# Mutations at a nanobody interface with a Dyella DsbC/G domain protein

The surface covered by this nanobody comprised a strand with exposed backbone and nonpolar side chains, neighbouring helices bearing aromatic and acidic residues, and an acidic loop. It belonged to the disulphide bond isomerase DsbC/G N-terminal domain-containing protein from Dyella, of which the sequence shown may be a single domain. All structures and binding outcomes were computational predictions, and none was measured.

Target: MRRRNTMLHALTLFLAFSGAAAAASPTPCDGVDRHLTDSQKAQWAAPIAKQFGVAKVDVLQSFAYGHWRIVYAATHETDEVFLFYAGDPTTSRYVTLWGGAAMEDEEAEIRAWALKDAPGIPERLAACFAWHVSKHRDM

Starting nanobody: QVQLVESGGGLVQVGGSLRLSCVVSGSIPDNSFLGWYRQAPGKRREMVADIFSSFSILYAGSVKGRFTISRDNAKKTSYLQMNNVKPEDTGVYYCRLLQDDEYWGQGTQVTVSS

Modelled complex:
Amino acid sequence: MRRRNTMLHALTLFLAFSGAAAAASPTPCDGVDRHLTDSQKAQWAAPIAKQFGVAKVDVLQSFAYGHWRIVYAATHETDEVFLFYAGDPTTSRYVTLWGGAAMEDEEAEIRAWALKDAPGIPERLAACFAWHVSKHRDM
Amino acid sequence: QVQLVESGGGLVQVGGSLRLSCVVSGSIPDNSFLGWYRQAPGKRREMVADIFSSFSILYAGSVKGRFTISRDNAKKTSYLQMNNVKPEDTGVYYCRLLQDDEYWGQGTQVTVSS
Repeated sequence: MRRRNTMLHALTLFLAFSGAAAAASPTPCDGVDRHLTDSQKAQWAAPIAKQFGVAKVDVLQSFAYGHWRIVYAATHETDEVFLFYAGDPTTSRYVTLWGGAAMEDEEAEIRAWALKDAPGIPERLAACFAWHVSKHRDM
Repeated sequence: QVQLVESGGGLVQVGGSLRLSCVVSGSIPDNSFLGWYRQAPGKRREMVADIFSSFSILYAGSVKGRFTISRDNAKKTSYLQMNNVKPEDTGVYYCRLLQDDEYWGQGTQVTVSS
């Protein structure tokens, strides 16, 4: 009679349920490029400060889709501001801006505003902006 | 050729009110910013207020709650209503139109006296 290693213990069997790290839920900002490098911050600060008419700007966030870009900036003289560009901030001027607070129930109104005051803005970028400022400003 | 002419400046007592007007010689473009800036002696020109639309308005922190900017494109005019003025509001106030190019007025003096 041969001894079989029957310590198959089913135990080891399913314990490698690698819990898939739950993917982040889809958001209106999916597909919007949120990358912002120190090089971009350095390149955009002076042109934006000149366009806006303040001494200094710190670039804090960027939201890009298509050829459009929204830049979030500290002006040190006003509330922090979202500047809407239909192009590169170094070679074009912002077409509209948003400053101040947004309430959670204003998302639809803010999206409608962006589509109206930034004509030609991609719907995805307008939706991302409205969602961001009303619900997720620090993302 | 666009020209901007400010008016309504002058002497005002602390806590008083003053209304500045800026008349634009041409039509005001729909997609433009109308702003007010000020410069005190020995200081750089600073933003006071800027308006694109009724939902796109920005104020300097030092004037928020006391000053109101508005625009009337039919009258080709930007207004700055200054309430509860303080000595630090003294300076030359300039109107700005920003579109593709930037246009400035000649300025109007505001002096806040005690």

Residues were numbered sequentially along each chain, without an antibody numbering scheme. In the starting model, binder F33 in CDR1 lay against the target segment Y94–L97. CDR2 reached target W113 and D117, CDR3 met target Q51 and R93, and framework residues R44 and K64 formed salt bridges with target E77 and D79. Each variant was built on, and compared with, the baseline, meaning the best design up to that point. All mutations were in the binder.

## Y59→A

Y59→A in CDR2 was predicted to be harmless, leaving the baseline unchanged. Tyrosine and alanine both only grazed the target loop E77–D79, which suggested that the ring contributed little. Binder S56 gained a contact with target W113, to no evident benefit.

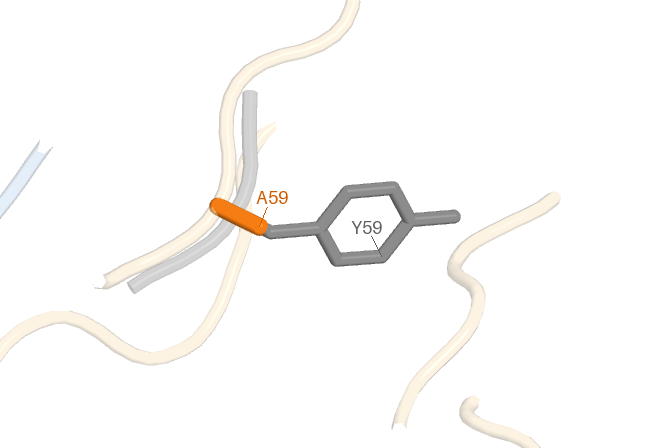
Y59→A, with no target residue near enough to draw; close-ups show the old side chain in gray, the new one in orange and target residues in blue. Each close-up shows one of several predicted models, with close polar atoms joined by dashes; the text counts only contacts that most of the models share.

## R96→I

R96→I in CDR3 was predicted to diminish binding sharply. The arginine had hydrogen-bonded to the backbone of target Q51, and without it the nanobody could not be placed reliably. Isoleucine is shorter and has no side-chain donor, so loss of this bond was a plausible cause.

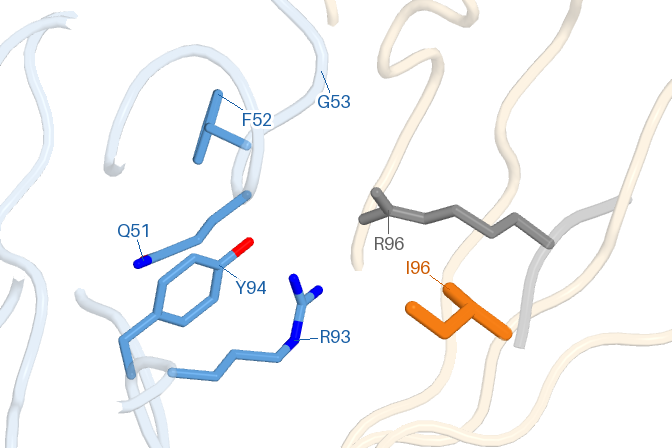
R96→I with target Q51, F52, G53, R93 and Y94.

## F33→W, Y59→F and D100→L

The variant combining F33→W, Y59→F and D100→L scored far below the baseline and gave no dependable model of the complex. Binder F33 had packed along target Y94–L97, Y59 had been peripheral, and D100 in CDR3 had bonded to target R93 through its backbone. This variant alone could not show which mutation was responsible.

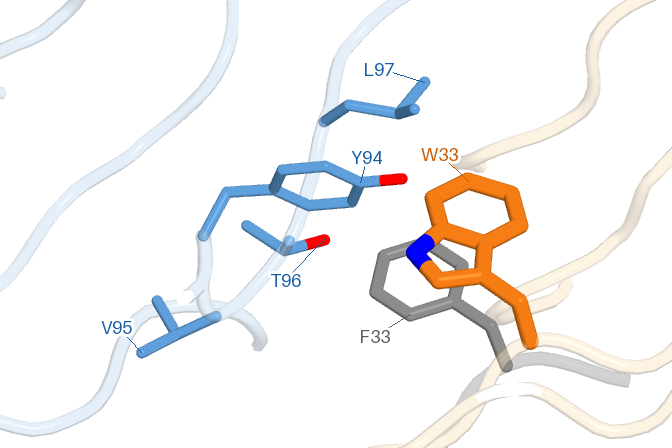
F33→W with target Y94, V95, T96 and L97.

## S56→I

With S56→I in CDR2, the nanobody was predicted to bind much worse, and its position became uncertain. The serine had hydrogen-bonded to the backbone of target L97. A branched, nonpolar side chain cannot make that bond and may also have crowded the strand.

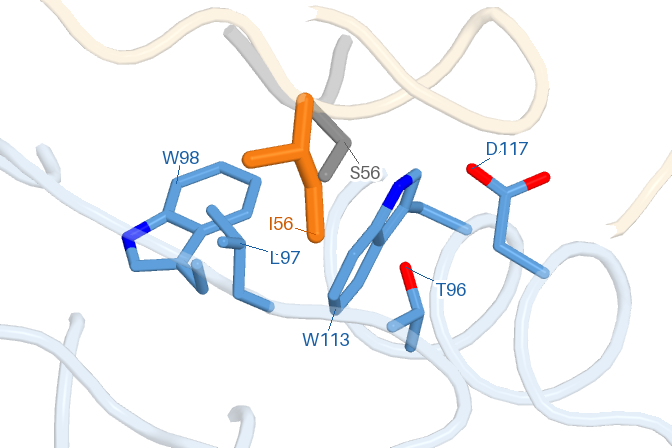
S56→I, laid onto the earlier design's pose, with target T96, L97, W98, W113 and D117.

## L98→W

L98→W in CDR3 was predicted to boost binding and was carried into the baseline. Leucine had packed only against target R93, whereas tryptophan also reached target Q51 and Y94. The broad indole ring probably covered more of this patch, since it can lie against both aromatic and long polar side chains. Binder S56 also gained a hydrogen bond to target T96.

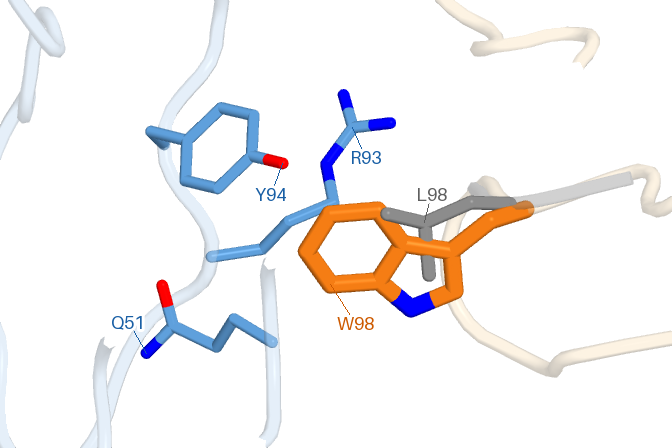
L98→W with target Q51, R93 and Y94.

## N31→L, S56→N and R96→L

Together, N31→L, S56→N and R96→L were predicted to be very harmful. In CDR1, binder position 31 exchanged a backbone hydrogen bond with target R93 for packing on P119. Binder N56 kept the bond to the target L97 backbone and touched W113, but lost the bond to T96. Binder L96 lost the bond to target Q51.

Elsewhere, binder Y37 lost its bond to the target F52 backbone, and binder F33 and W98 each shed a contact, although M47 made new ones. The loss of polar anchors was a likely cause, but no single mutation could be blamed.

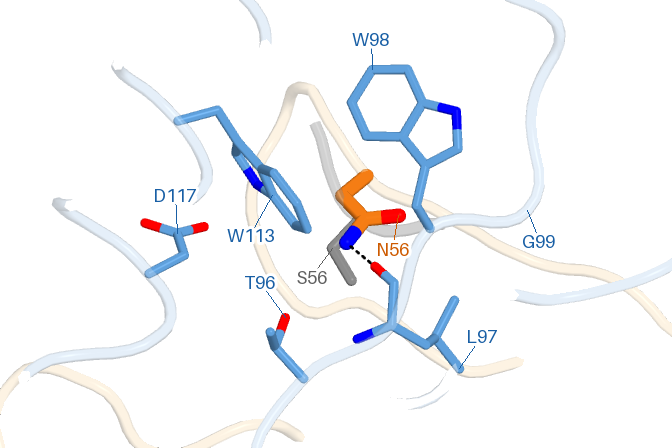
S56→N with target T96, L97, W98, G99, W113 and D117.

## N31→R, F52→K and L58→V

The combination of N31→R, F52→K and L58→V scored above the baseline and replaced it. In CDR2, binder K52 kept the phenylalanine's packing on target V95 and T96, while adding a salt bridge and a hydrogen bond to the side chain and backbone of D117, respectively. Lysine suits such a site because it carries a positive charge at the end of a nonpolar stem.

Binder V58 still packed on target F52 and T78, trading V81 for L97. Binder R31 only brushed the target, and the backbone bond to target R93 passed from position 31 to D100. The new charge pair was an attractive explanation, but no variant isolated it.

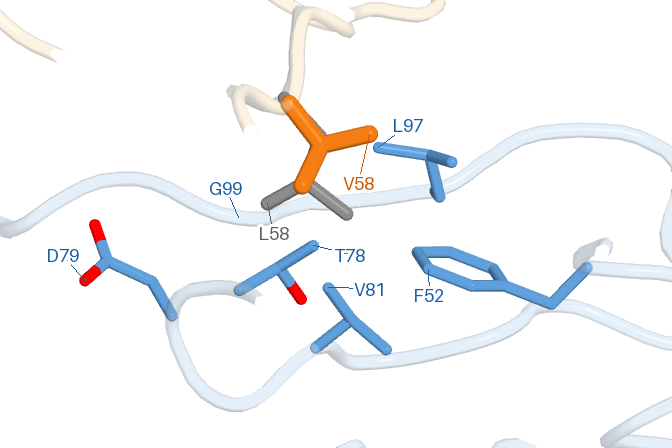
L58→V with target F52, T78, D79, V81, L97 and G99.

## D50→Y

D50→Y in CDR2 scored level with the baseline and was not retained. The aspartate had scarcely reached target Y94, whereas tyrosine hydrogen-bonded to it and packed on target F52, Y94 and L97. Binder M47 also gained contacts, but V58 lost its packing on target L97 and G61 its backbone bond with target E77. The gains and losses may have cancelled.

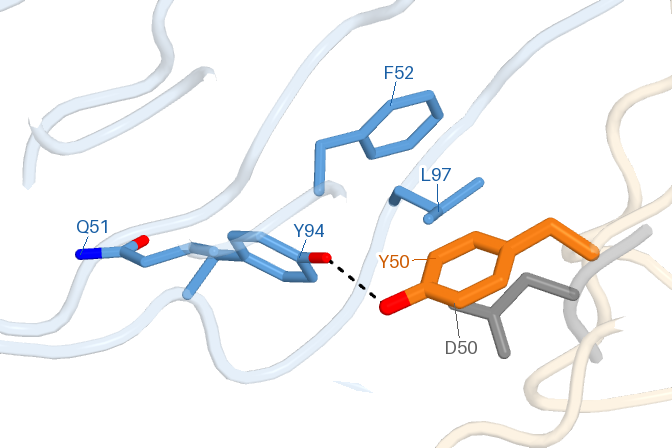
D50→Y with target Q51, F52, Y94 and L97.

## F33→M

F33→M was predicted to diminish binding greatly. Phenylalanine had spanned target Y94–L97, but methionine touched only L97. Binder Y37 also lost its contacts with target F52 and G53, and binder K52 its packing on V95. Nonpolar character alone appeared insufficient here, perhaps because a rigid, flat ring was needed to seat the nanobody on the strand.

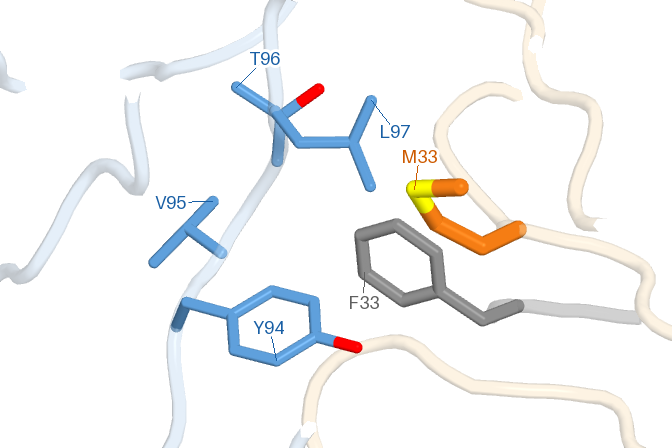
F33→M with target Y94, V95, T96 and L97.

## F55→R

The F55→R variant was predicted to bind better and became the baseline. This CDR2 phenylalanine had packed only on target W113. Arginine kept that contact, added target W98 and formed salt bridges with target E106 and E109. Its flat, positive guanidinium group can lie against aromatic rings while pairing with carboxylates, which probably suited this mixed patch.

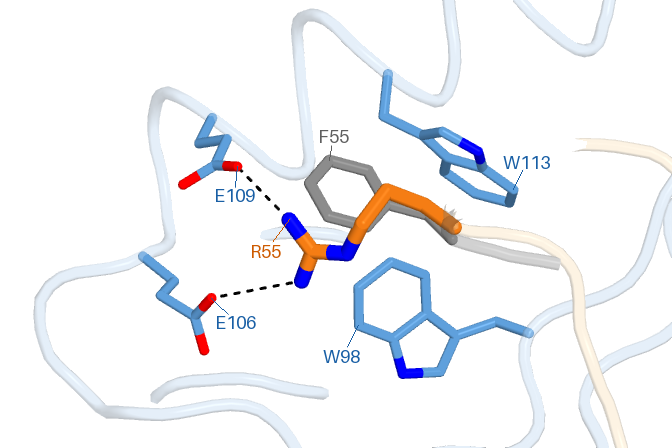
F55→R with target W98, E106, E109 and W113.

## L34→M

L34→M in CDR1 made no appreciable difference to predicted binding and was set aside. Neither side chain made lasting contact with the target, consistent with a conservative exchange outside the contact surface.

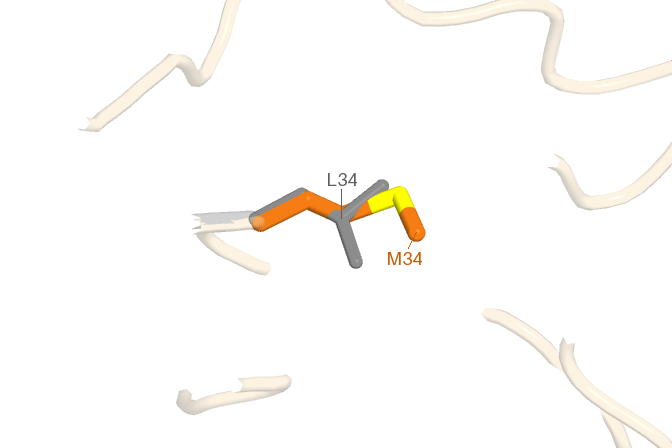
L34→M, with no target residue close enough to draw.

## S56→F

S56→F was predicted to be severely harmful, and no trustworthy binding orientation emerged. The baseline serine had hydrogen-bonded to both target T96 and the L97 backbone. Like isoleucine, phenylalanine removed the hydroxyl and added bulk, and either change could have disrupted this close approach to the strand.

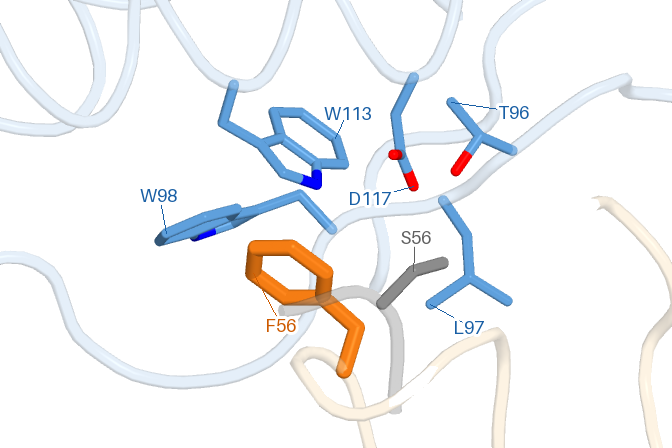
S56→F with target T96, L97, W98, W113 and D117.

## R55→L

With R55→L, the nanobody scored far below the baseline and could not be docked with confidence. Leucine could not reproduce the salt bridges to target E106 and E109. Charge was probably only part of the reason, because the earlier phenylalanine had supported a defined complex. Arginine and phenylalanine may both have offered target W113 a flat face that leucine lacked.

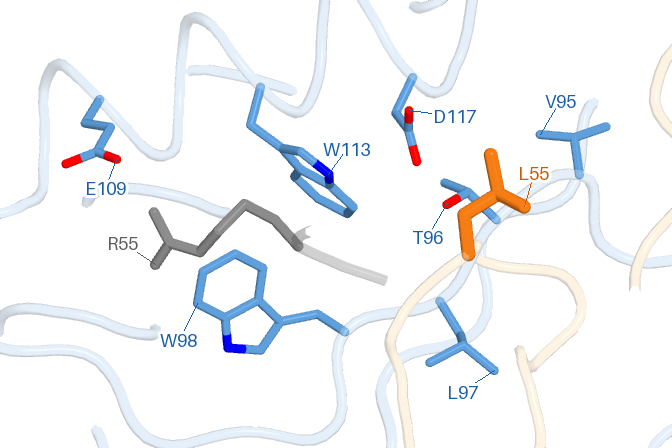
R55→L, laid onto the earlier design's pose, with target V95, T96, L97, W98, E109, W113 and D117.

## Y59→F

On its own, Y59→F was predicted to be harmless and was not adopted. The ring stayed at the fringe of target E77–D79. Binder R55 lost its salt bridge to target E109 without evident cost, so that pairing may have been dispensable while the one with E106 remained.

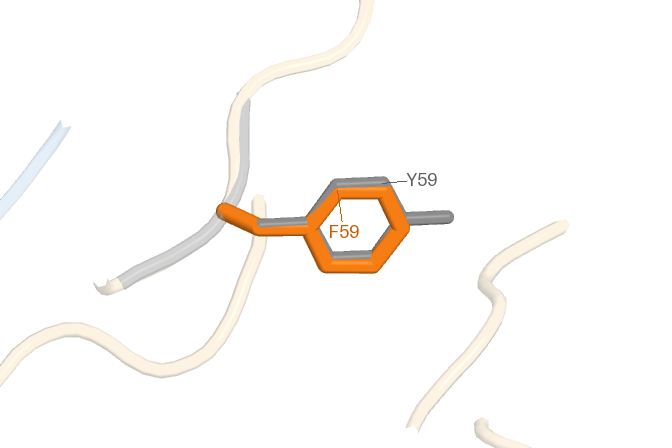
Y59→F, with no target residue within drawing range.

## D50→G, S56→G and R96→F

The variant carrying D50→G, S56→G and R96→F was predicted to bind far worse. Binder G56 lost both of the serine's hydrogen bonds, while G50 and F96 made no lasting target contact, leaving the bond to target Q51 unmade. Binder K52 lost its links to target D117 and its packing on V95, though it bonded to the V95 backbone, and binder M47 and Y59 gained contacts. The mutations could not be separated, but the pattern again pointed to lost polar anchors.

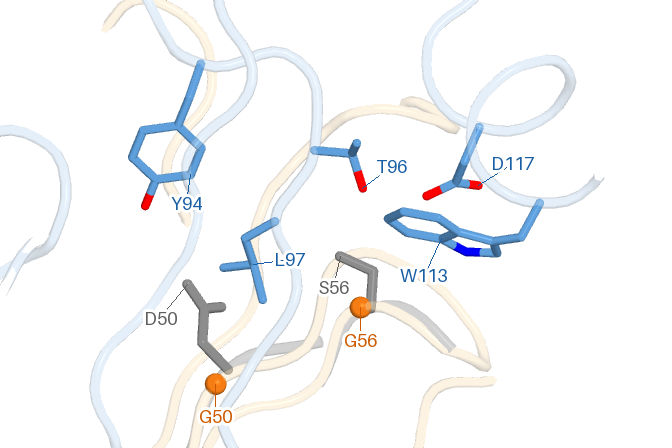
S56→G and D50→G with target Y94, T96, L97, W113 and D117.

## P29→S, L34→M and I57→T

P29→S, L34→M and I57→T were jointly predicted to be neutral, so the baseline stood. The two CDR1 positions stayed clear of the target, and CDR2 position 57 only skimmed target L97 and G99 with either residue. Added contacts from binder V58, Y59 and K64 to target V81 and D79 brought no evident gain.

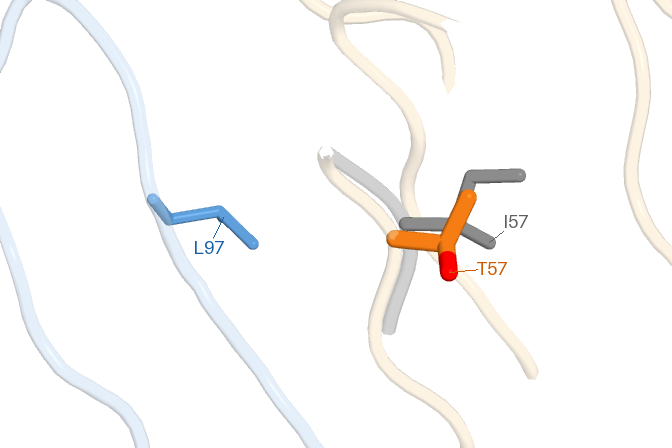
I57→T with target L97.

## I57→R

I57→R scored about the same as the baseline and was not kept. Arginine made the same marginal contact with target L97 and G99 and found no acidic partner, which may explain why its charge added nothing. Binder V58 and K64 again picked up packing on target V81 and D79.

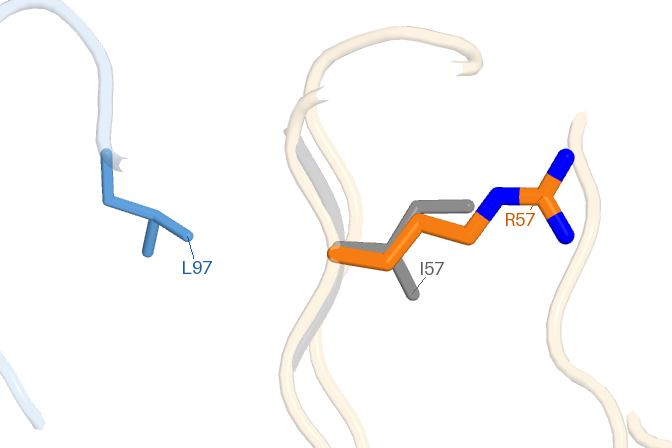
I57→R with target L97.

## F33→W

As a single mutation, F33→W was predicted to diminish binding steeply. Tryptophan kept the packing on target Y94, T96 and L97 but lost V95, while binder K52 and S56 gained hydrogen bonds to the target V95 backbone and D117, respectively. These contacts did not explain so large a drop, although the bigger ring may have fitted the site poorly. This mutation could have accounted for the low score of the earlier triple variant that contained it.

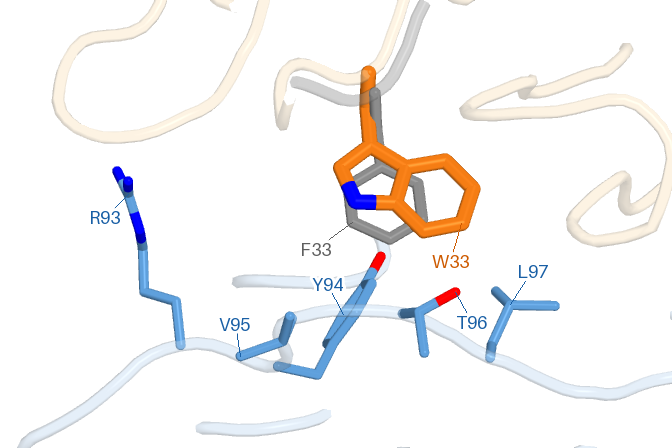
F33→W with target R93, Y94, V95, T96 and L97.

## The overall best design

The best design carried N31→R, F52→K, F55→R, L58→V and L98→W. It was predicted to bind far better than the starting nanobody, and its interface was modelled with confidence.

Final nanobody: QVQLVESGGGLVQVGGSLRLSCVVSGSIPDRSFLGWYRQAPGKRREMVADIKSSRSIVYAGSVKGRFTISRDNAKKTSYLQMNNVKPEDTGVYYCRLWQDDEYWGQGTQVTVSS

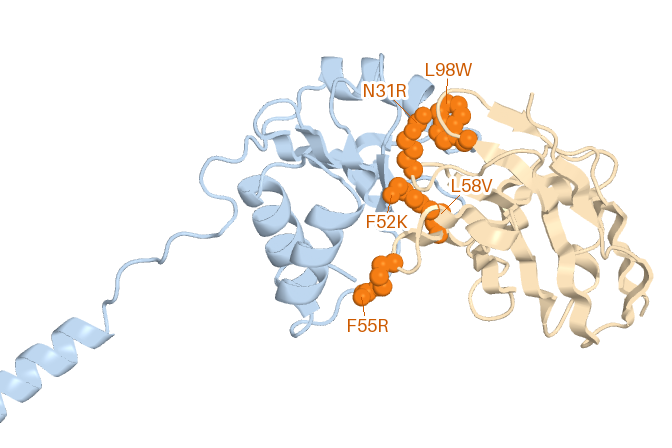
The whole final complex, with the target in pale blue, the binder in pale orange and side chains that differ from the start as orange spheres.

## What the predictions favored at this site

Along the target segment Y94–L97, the predictions favored phenylalanine at binder position 33 and a small hydrogen-bonding serine at 56. Near target Q51 and R93, they favored arginine at binder position 96, to reach the Q51 backbone, and a broad tryptophan at 98.

Positive charge was favored where it met acidic residues. Arginine at binder position 55 engaged target E106 and E109 while packing on two tryptophans. Lysine at 52 paired with target D117, although its benefit was seen only together with R31 and V58. Framework residues Y37, R44, M47, G61 and K64 completed the modelled interface, but were never mutated.

Binder positions 29, 34, 57 and 59 tolerated the substitutions tried, and tyrosine at 50 added contacts without improving predicted binding. The predictions argued against methionine or tryptophan at 33, leucine at 55, bulky nonpolar residues at 56, and replacing the hydrogen-bonding arginine at 96 with a nonpolar side chain.